# Mutating a helical minibinder against a PAS domain-containing protein

The starting design was a 63-residue, three-helix minibinder set against a PAS domain-containing protein from Gammaproteobacteria. All structures were computed, and every reported effect rests on a prediction model's assessment of the interface rather than on measurement.

Target sequence, possibly a single domain of the protein: MTDQDTVYRRDEKSKRILVVDDNTDAVESLALLLELEGHDVRTALDGPAALELASDFRPEAVLLDIGLPGMDGYEVARRLRDRPETREALIIAITGYGQLEDRALTKAAGFNHHLVKPVDPEELGALLT

Starting binder: SKEQMKKLFRLHRRMLKKPKGSPELKREFRVQKKEYRRVAKLLGDVDLEEVEEKIRELEEEFQ

Binder helix 1 lay along the target helix that carries D25, E28, S29 and L32. Helix 2 ran from the target's loop residues Y97 and P118, past D120, P121 and E122, to L33, L36 and E37.

Each variant was built on, and compared with, the best design so far, called the reference. Mutations were carried forward only where stated.

## Q32->D

Binder Q32, on helix 2, had no consistent contact with the target. The aspartate variant was a far poorer predicted binder, and no reliable pose emerged. The contacts did not explain this.

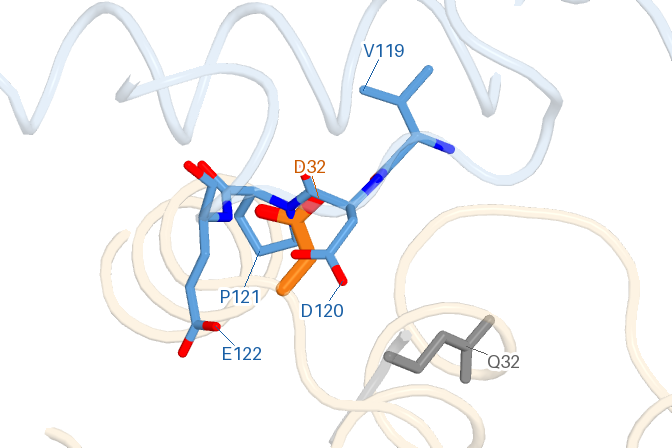
Q32->D overlaid on the earlier pose near target V119, D120, P121 and E122, with the old side chain gray, the new one orange and target residues blue. Throughout, dashed lines are the polar contacts of just the one model drawn; the text goes by what most predictions agree on, which may be fewer bonds.

## R14->Q

R14, on binder helix 1, lay against target D25 and formed a salt bridge with it. Glutamine was strongly disfavored by the calculation. The binder could no longer be placed with confidence, suggesting that the charge pair helped anchor helix 1.

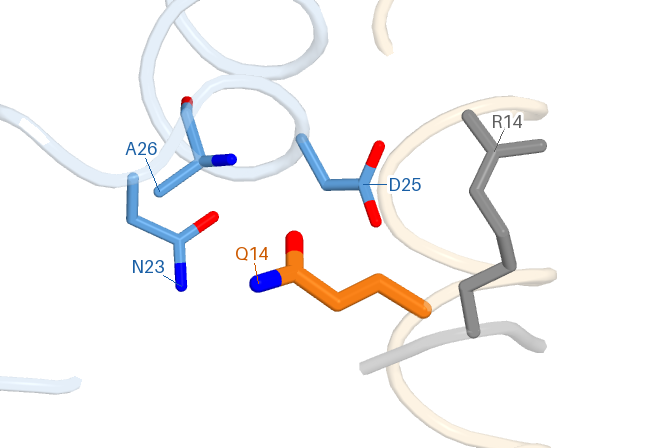
R14->Q overlaid on the earlier pose, with target N23, D25 and A26.

## R27->L

Binder R27, on helix 2, rested on target Y97 and P118. Leucine was predicted to weaken binding greatly, and the pose became uncertain. It probably lacked the reach and polar tip needed to engage these loops.

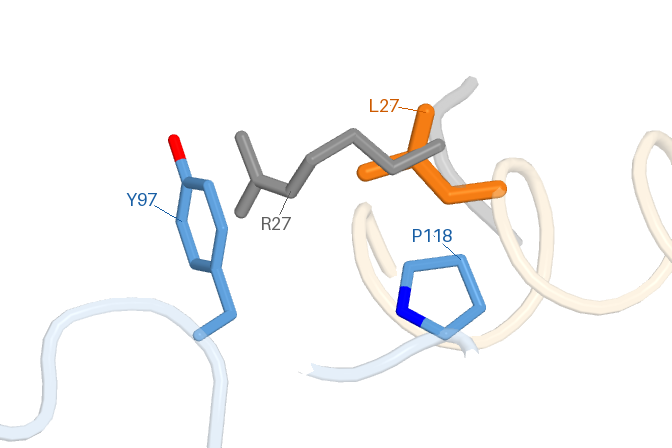
R27->L with target Y97 and P118.

## Y36->I

Y36, on binder helix 2, had no lasting target contact. The isoleucine variant was a better predicted binder and became the reference. I36 also stayed off the target, but binder K7 gained a salt bridge to target E28, and binder E24 and E28 reached target Y97 and P118, respectively. Other contacts lapsed, including binder Q4 with target L32. The effect was presumably indirect, perhaps through helix packing.

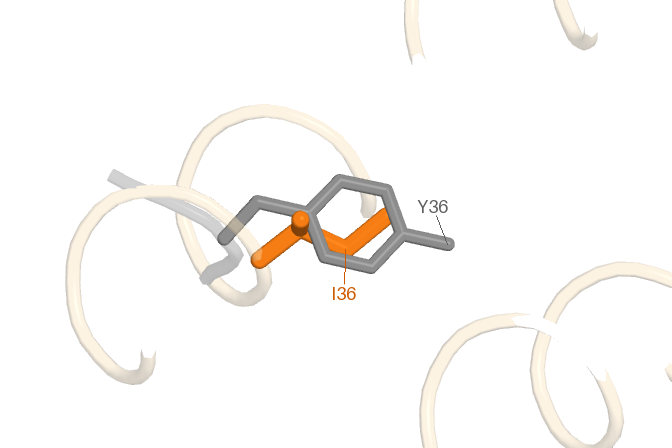
Y36->I, with no target residue near enough to draw.

## L11->I/L42->Y/L48->E

Binder L11 (helix 1) touched target D25, E28 and S29, binder L42 (helix 2) touched target L36 and E37, and binder L48 (helix 3) had no regular partner. The calculation disfavored the combination. I11 lost target S29, Y42 lost target L36, and the salt bridges to target E28 and E122 disappeared. Poorer packing may have contributed, though no mutation was isolated.

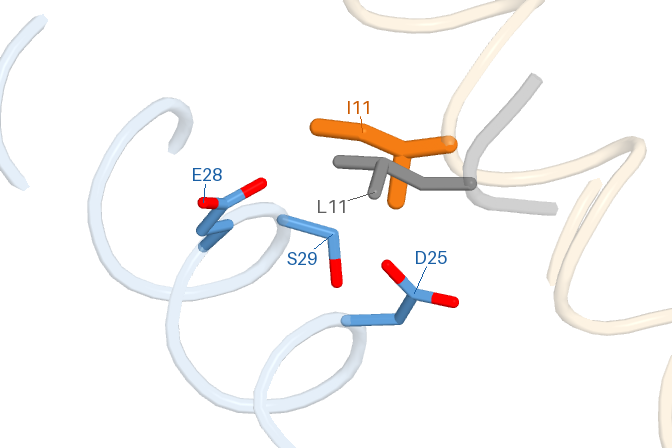
L11->I with target D25, E28 and S29.

## L11->Q

Binder L11 sat against the polar trio of target D25, E28 and S29. Glutamine was predicted to strengthen binding greatly and was carried forward. Q11 stayed against D25 and hydrogen-bonded to target E28. A longer, more flexible side chain may have fitted this surface better than leucine.

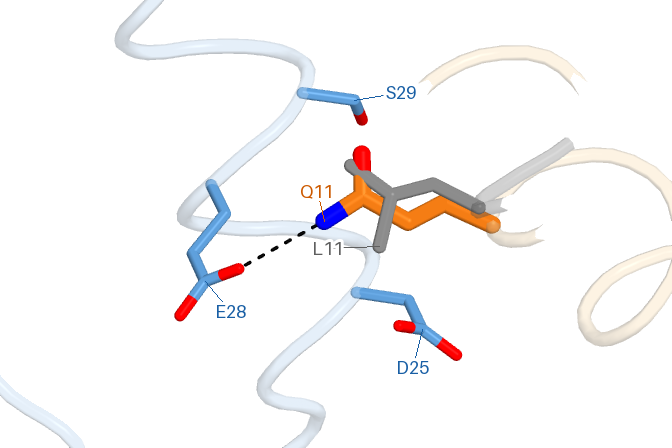
L11->Q with target D25, E28 and S29.

## E35->M

In this reference, binder E35 on helix 2 contacted target P121. Methionine left predicted binding about unchanged and was not kept. M35 lay against target L33 instead, apparently trading one contact for another of similar worth.

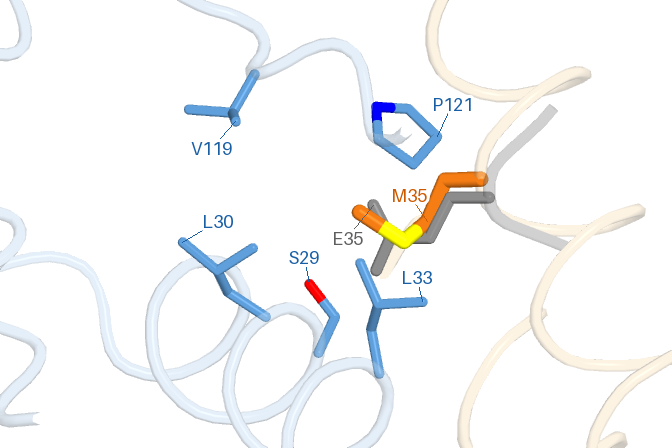
E35->M with target S29, L30, L33, V119 and P121.

## F9->M/Q11->L/P19->D

Binder F9 (helix 1) and P19 (loop) had no stable target contacts, while Q11 touched target D25 and hydrogen-bonded to target E28. This variant was a much poorer predicted binder. L11 resumed its earlier packing without the hydrogen bond, and M9 and D19 found no partners. Reversing the favored L11->Q likely accounted for some of the loss.

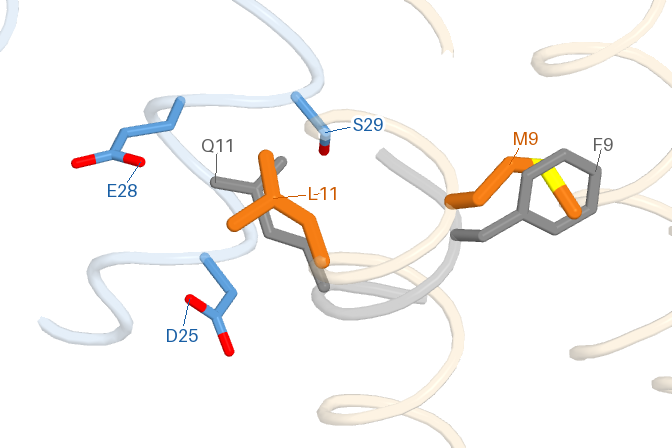
Q11->L and F9->M with target D25, E28 and S29.

## E24->F

Binder E24, on helix 2, leaned on target Y97. The calculation strongly disfavored phenylalanine and gave no dependable pose. The ring may have been too bulky here, or the lost charge may have helped organize the binder's nearby basic residues.

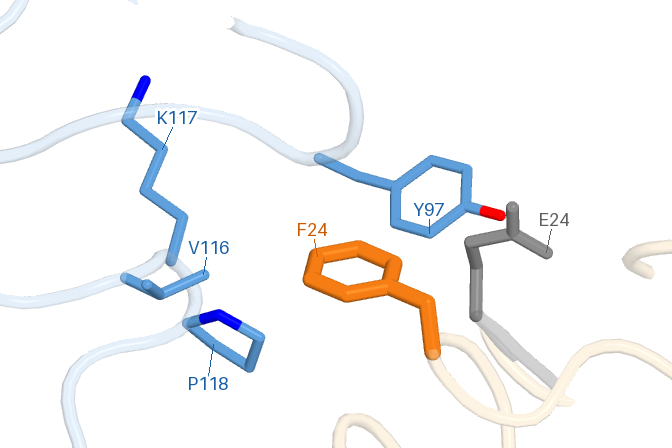
E24->F with target Y97, V116, K117 and P118.

## R14->H

Binder R14 still formed its salt bridge with target D25. Histidine was predicted to weaken binding. H14 made a hydrogen bond to D25 in its place. Since histidine is mostly neutral, this result, like R14->Q, pointed to a need for positive charge.

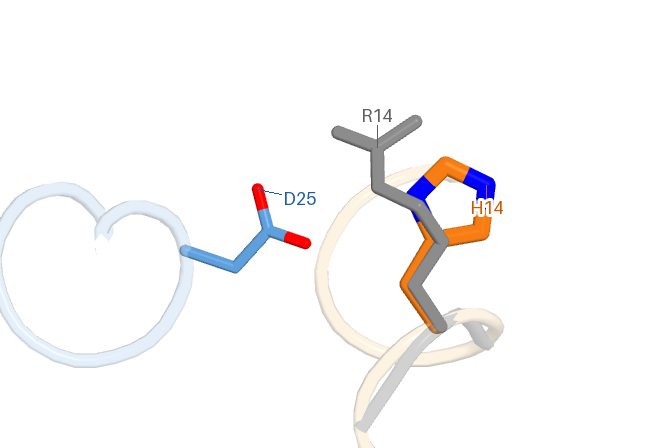
R14->H with target D25.

## Q32->D/E35->M/E60->K

Binder E35 touched target P121, whereas binder Q32 and E60 (helix 3) had no persistent contacts. The calculation favored the triple mutation, which became the reference. M35 met target L33, D32 grazed target P118, and K60 stayed clear. Binder H12 gained packing and a hydrogen bond with target S29, and binder R38 reached target P121.

Alone, Q32->D had been strongly disfavored and E35->M neutral. The gain may therefore have come from their interplay, or from K60 offsetting charge near an acidic target.

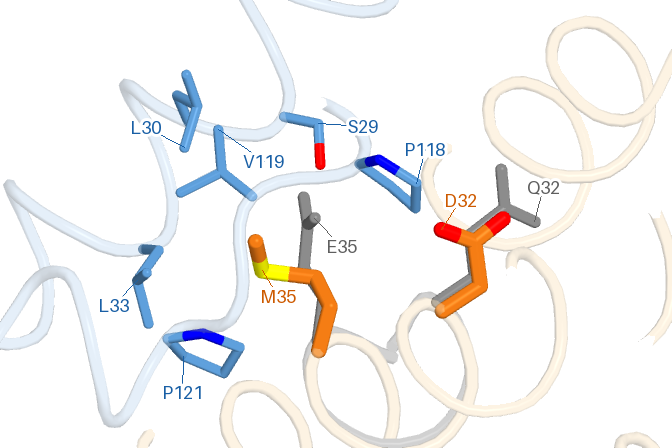
E35->M and Q32->D with target S29, L30, L33, P118, V119 and P121.

## Q11->L/M15->E

On helix 1, binder Q11 engaged target D25 and E28, and binder M15 covered target D25 and A26. The pair was predicted to weaken binding sharply. L11 touched only D25, E15 had no regular contact, and binder H12 left target S29. Repulsion between E15 and target D25 plausibly added to the cost of restoring leucine.

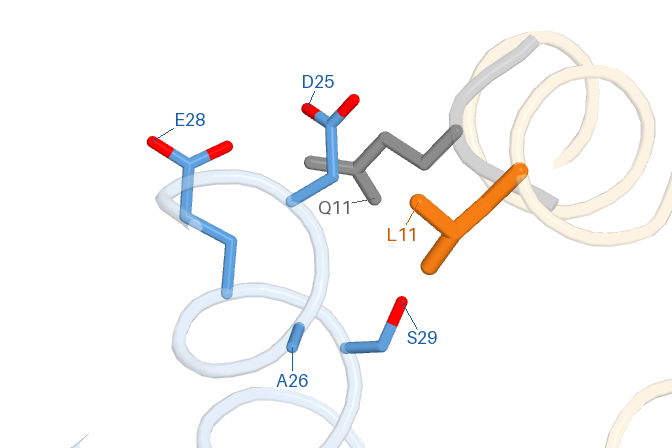
Q11->L with target D25, A26, E28 and S29.

## L8->Y/H12->Y/K34->V

Binder L8 and H12 (helix 1) both met target S29. Binder K34 (helix 2) formed salt bridges with target D120 and E122 and lay against P121. The variant was a far poorer predicted binder. The pose shifted: Y8 reached target L32 and hydrogen-bonded to the S29 backbone, but Y12 disengaged and V34 only brushed target D120 and P121. Either the lost salt bridges or the added bulk could have been responsible.

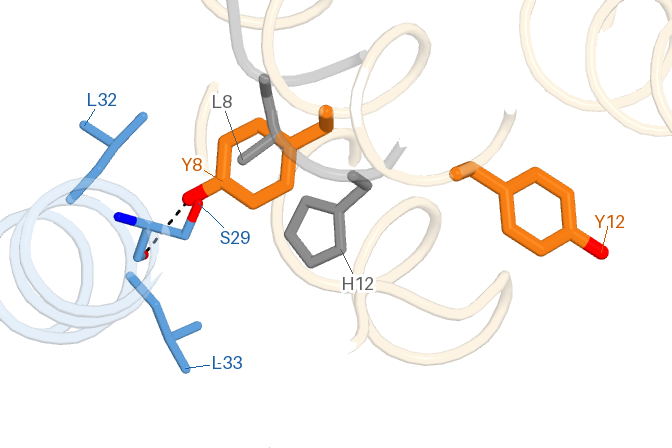
L8->Y and H12->Y with target S29, L32 and L33.

## M15->Y/E28->Y/M35->F

Binder M15 touched target D25 and A26, binder E28 touched target P118, and binder M35 touched target L33. The three aromatics were heavily disfavored by the calculation. F35 spread across target S29, L30, L33 and P121, and Y28 kept P118, but Y15 merely skimmed target K117. Hydrogen bonds to target S29 and Y97 were lost, so the rings may have displaced useful neighboring contacts.

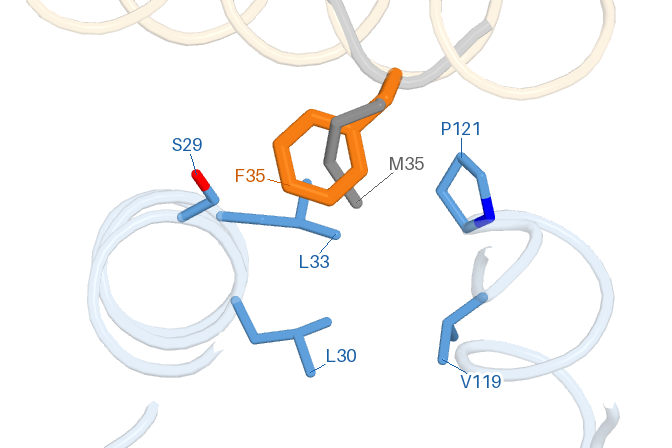
M35->F with target S29, L30, L33, V119 and P121.

## H12->Q/R14->K/V31->M

Binder H12 met target S29, R14 paired with target D25, and V31 (helix 2) sat on target P118 and D120. The result was a poorer predicted binder. Q12 kept the hydrogen bond but lost the packing, while K14 and M31 retained their partners. Such similar contacts offered little explanation.

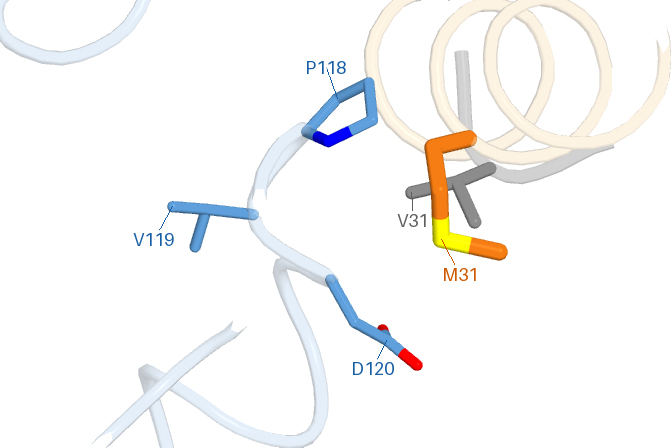
V31->M with target P118, V119 and D120.

## K20->E

Binder K20, in the loop after helix 1, had no sustained target contact. Glutamate was disfavored by the calculation. E20 made no such contact either, but binder H12 lost target S29 and binder R38 lost target P121. Long-range repulsion from the acidic target was one possible cause.

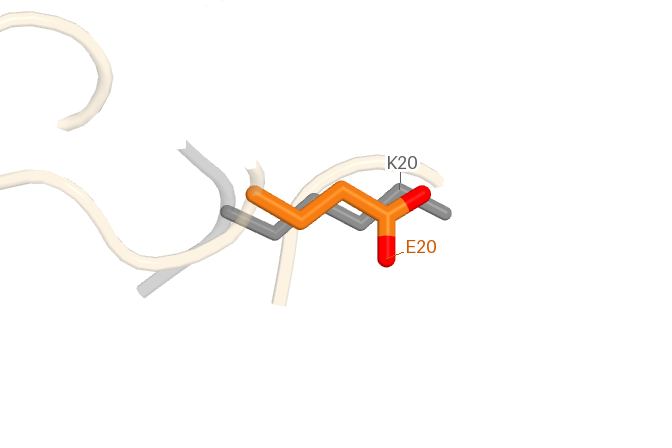
K20->E, with no target residue near enough to draw.

## V39->F

Binder V39, on helix 2, nestled against target L32 and L33. Phenylalanine was predicted to weaken binding substantially. F39 also reached target L36, and binder R27 gained hydrogen bonds to the target backbone, but helix 1 lost its hydrogen bonds to target E28 and S29. The larger ring probably pushed that helix out of position.

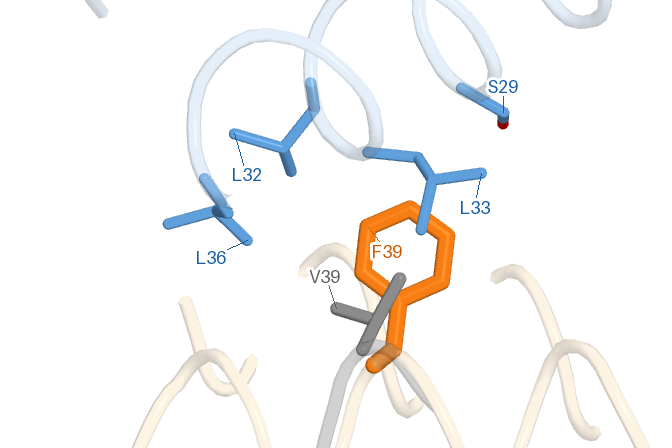
V39->F with target S29, L32, L33 and L36.

## E28->S/D32->K

Binder E28 rested on target P118, which binder D32 only grazed. The double mutation gave a poorer predicted binder. Both contacts persisted, but binder H12 lost target S29, and binder R27 exchanged its hydrogen bond to target Y97 for one to the K117 backbone. The acidic pair may have helped orient R27.

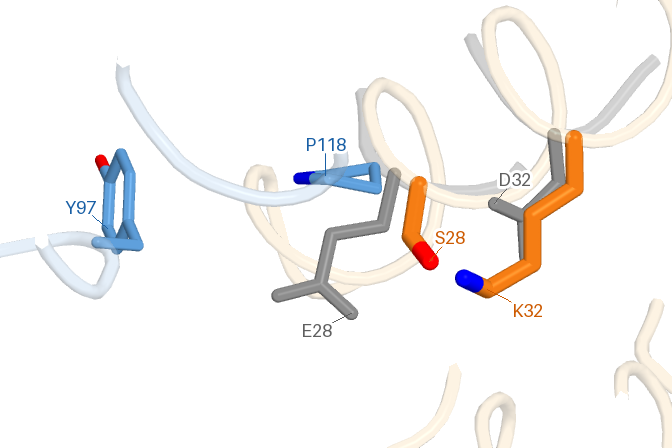
E28->S and D32->K with target Y97 and P118.

## Q11->M/I36->Y

Binder Q11 touched target D25 and hydrogen-bonded to target E28, while binder I36 lay outside the interface. The pair was predicted to strengthen binding and became the reference. M11 stretched across target D25, E28 and S29, and the restored Y36 stayed off the target. Flexible packing may have outweighed the hydrogen bond, although neither mutation was tested alone in this background.

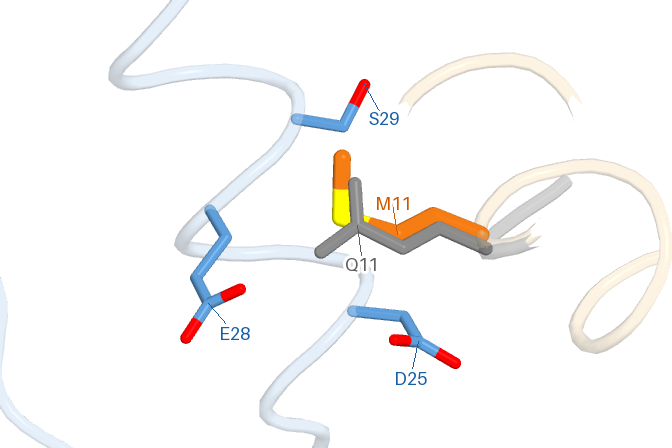
Q11->M with target D25, E28 and S29.

## The resulting design and what the target wants

The best design overall carried L11->M/Q32->D/E35->M/E60->K. It was a far better predicted binder than the start, with a confidently modelled interface.

Final binder: SKEQMKKLFRMHRRMLKKPKGSPELKREFRVDKKMYRRVAKLLGDVDLEEVEEKIRELEKEFQ

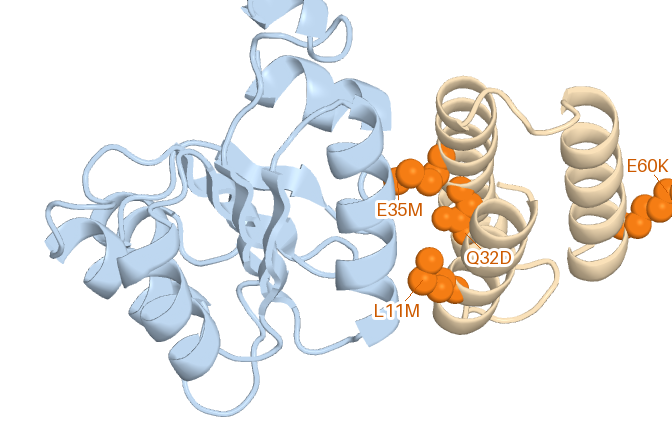
The final complex, with the target pale blue, the binder pale orange and side chains that differ from the start as orange spheres.

The predictions favored basic side chains facing the target's acids: binder K7 with target E28, R14 with D25, K34 with D120 and E122, and R38 with E37. Of these, only R14 was mutated alone, and both replacements were disfavored.

On binder helix 1, the calculation preferred flexible methionine or glutamine at position 11, with L8 and H12 on target S29 and M15 on target D25 and A26. On helix 2, the favored design used medium-sized nonpolar M35, V39, L42 and L43 to cover the target's L32, L33 and L36 patch. It met target Y97 with a long, polar R27, and target P118 with binder E28 and V31.

The predictions argued against new aromatics at the interface. Every variant that introduced one was disfavored, even when the ring gained contacts, though only E24->F and V39->F were isolated. Acid at binder position 20, and possibly 15, was also unwelcome, yet added positive charge was no general remedy, as E28->S/D32->K showed. Binder positions 32 and 36 affected predicted binding despite little or no target contact, and were best judged together with the surrounding sequence.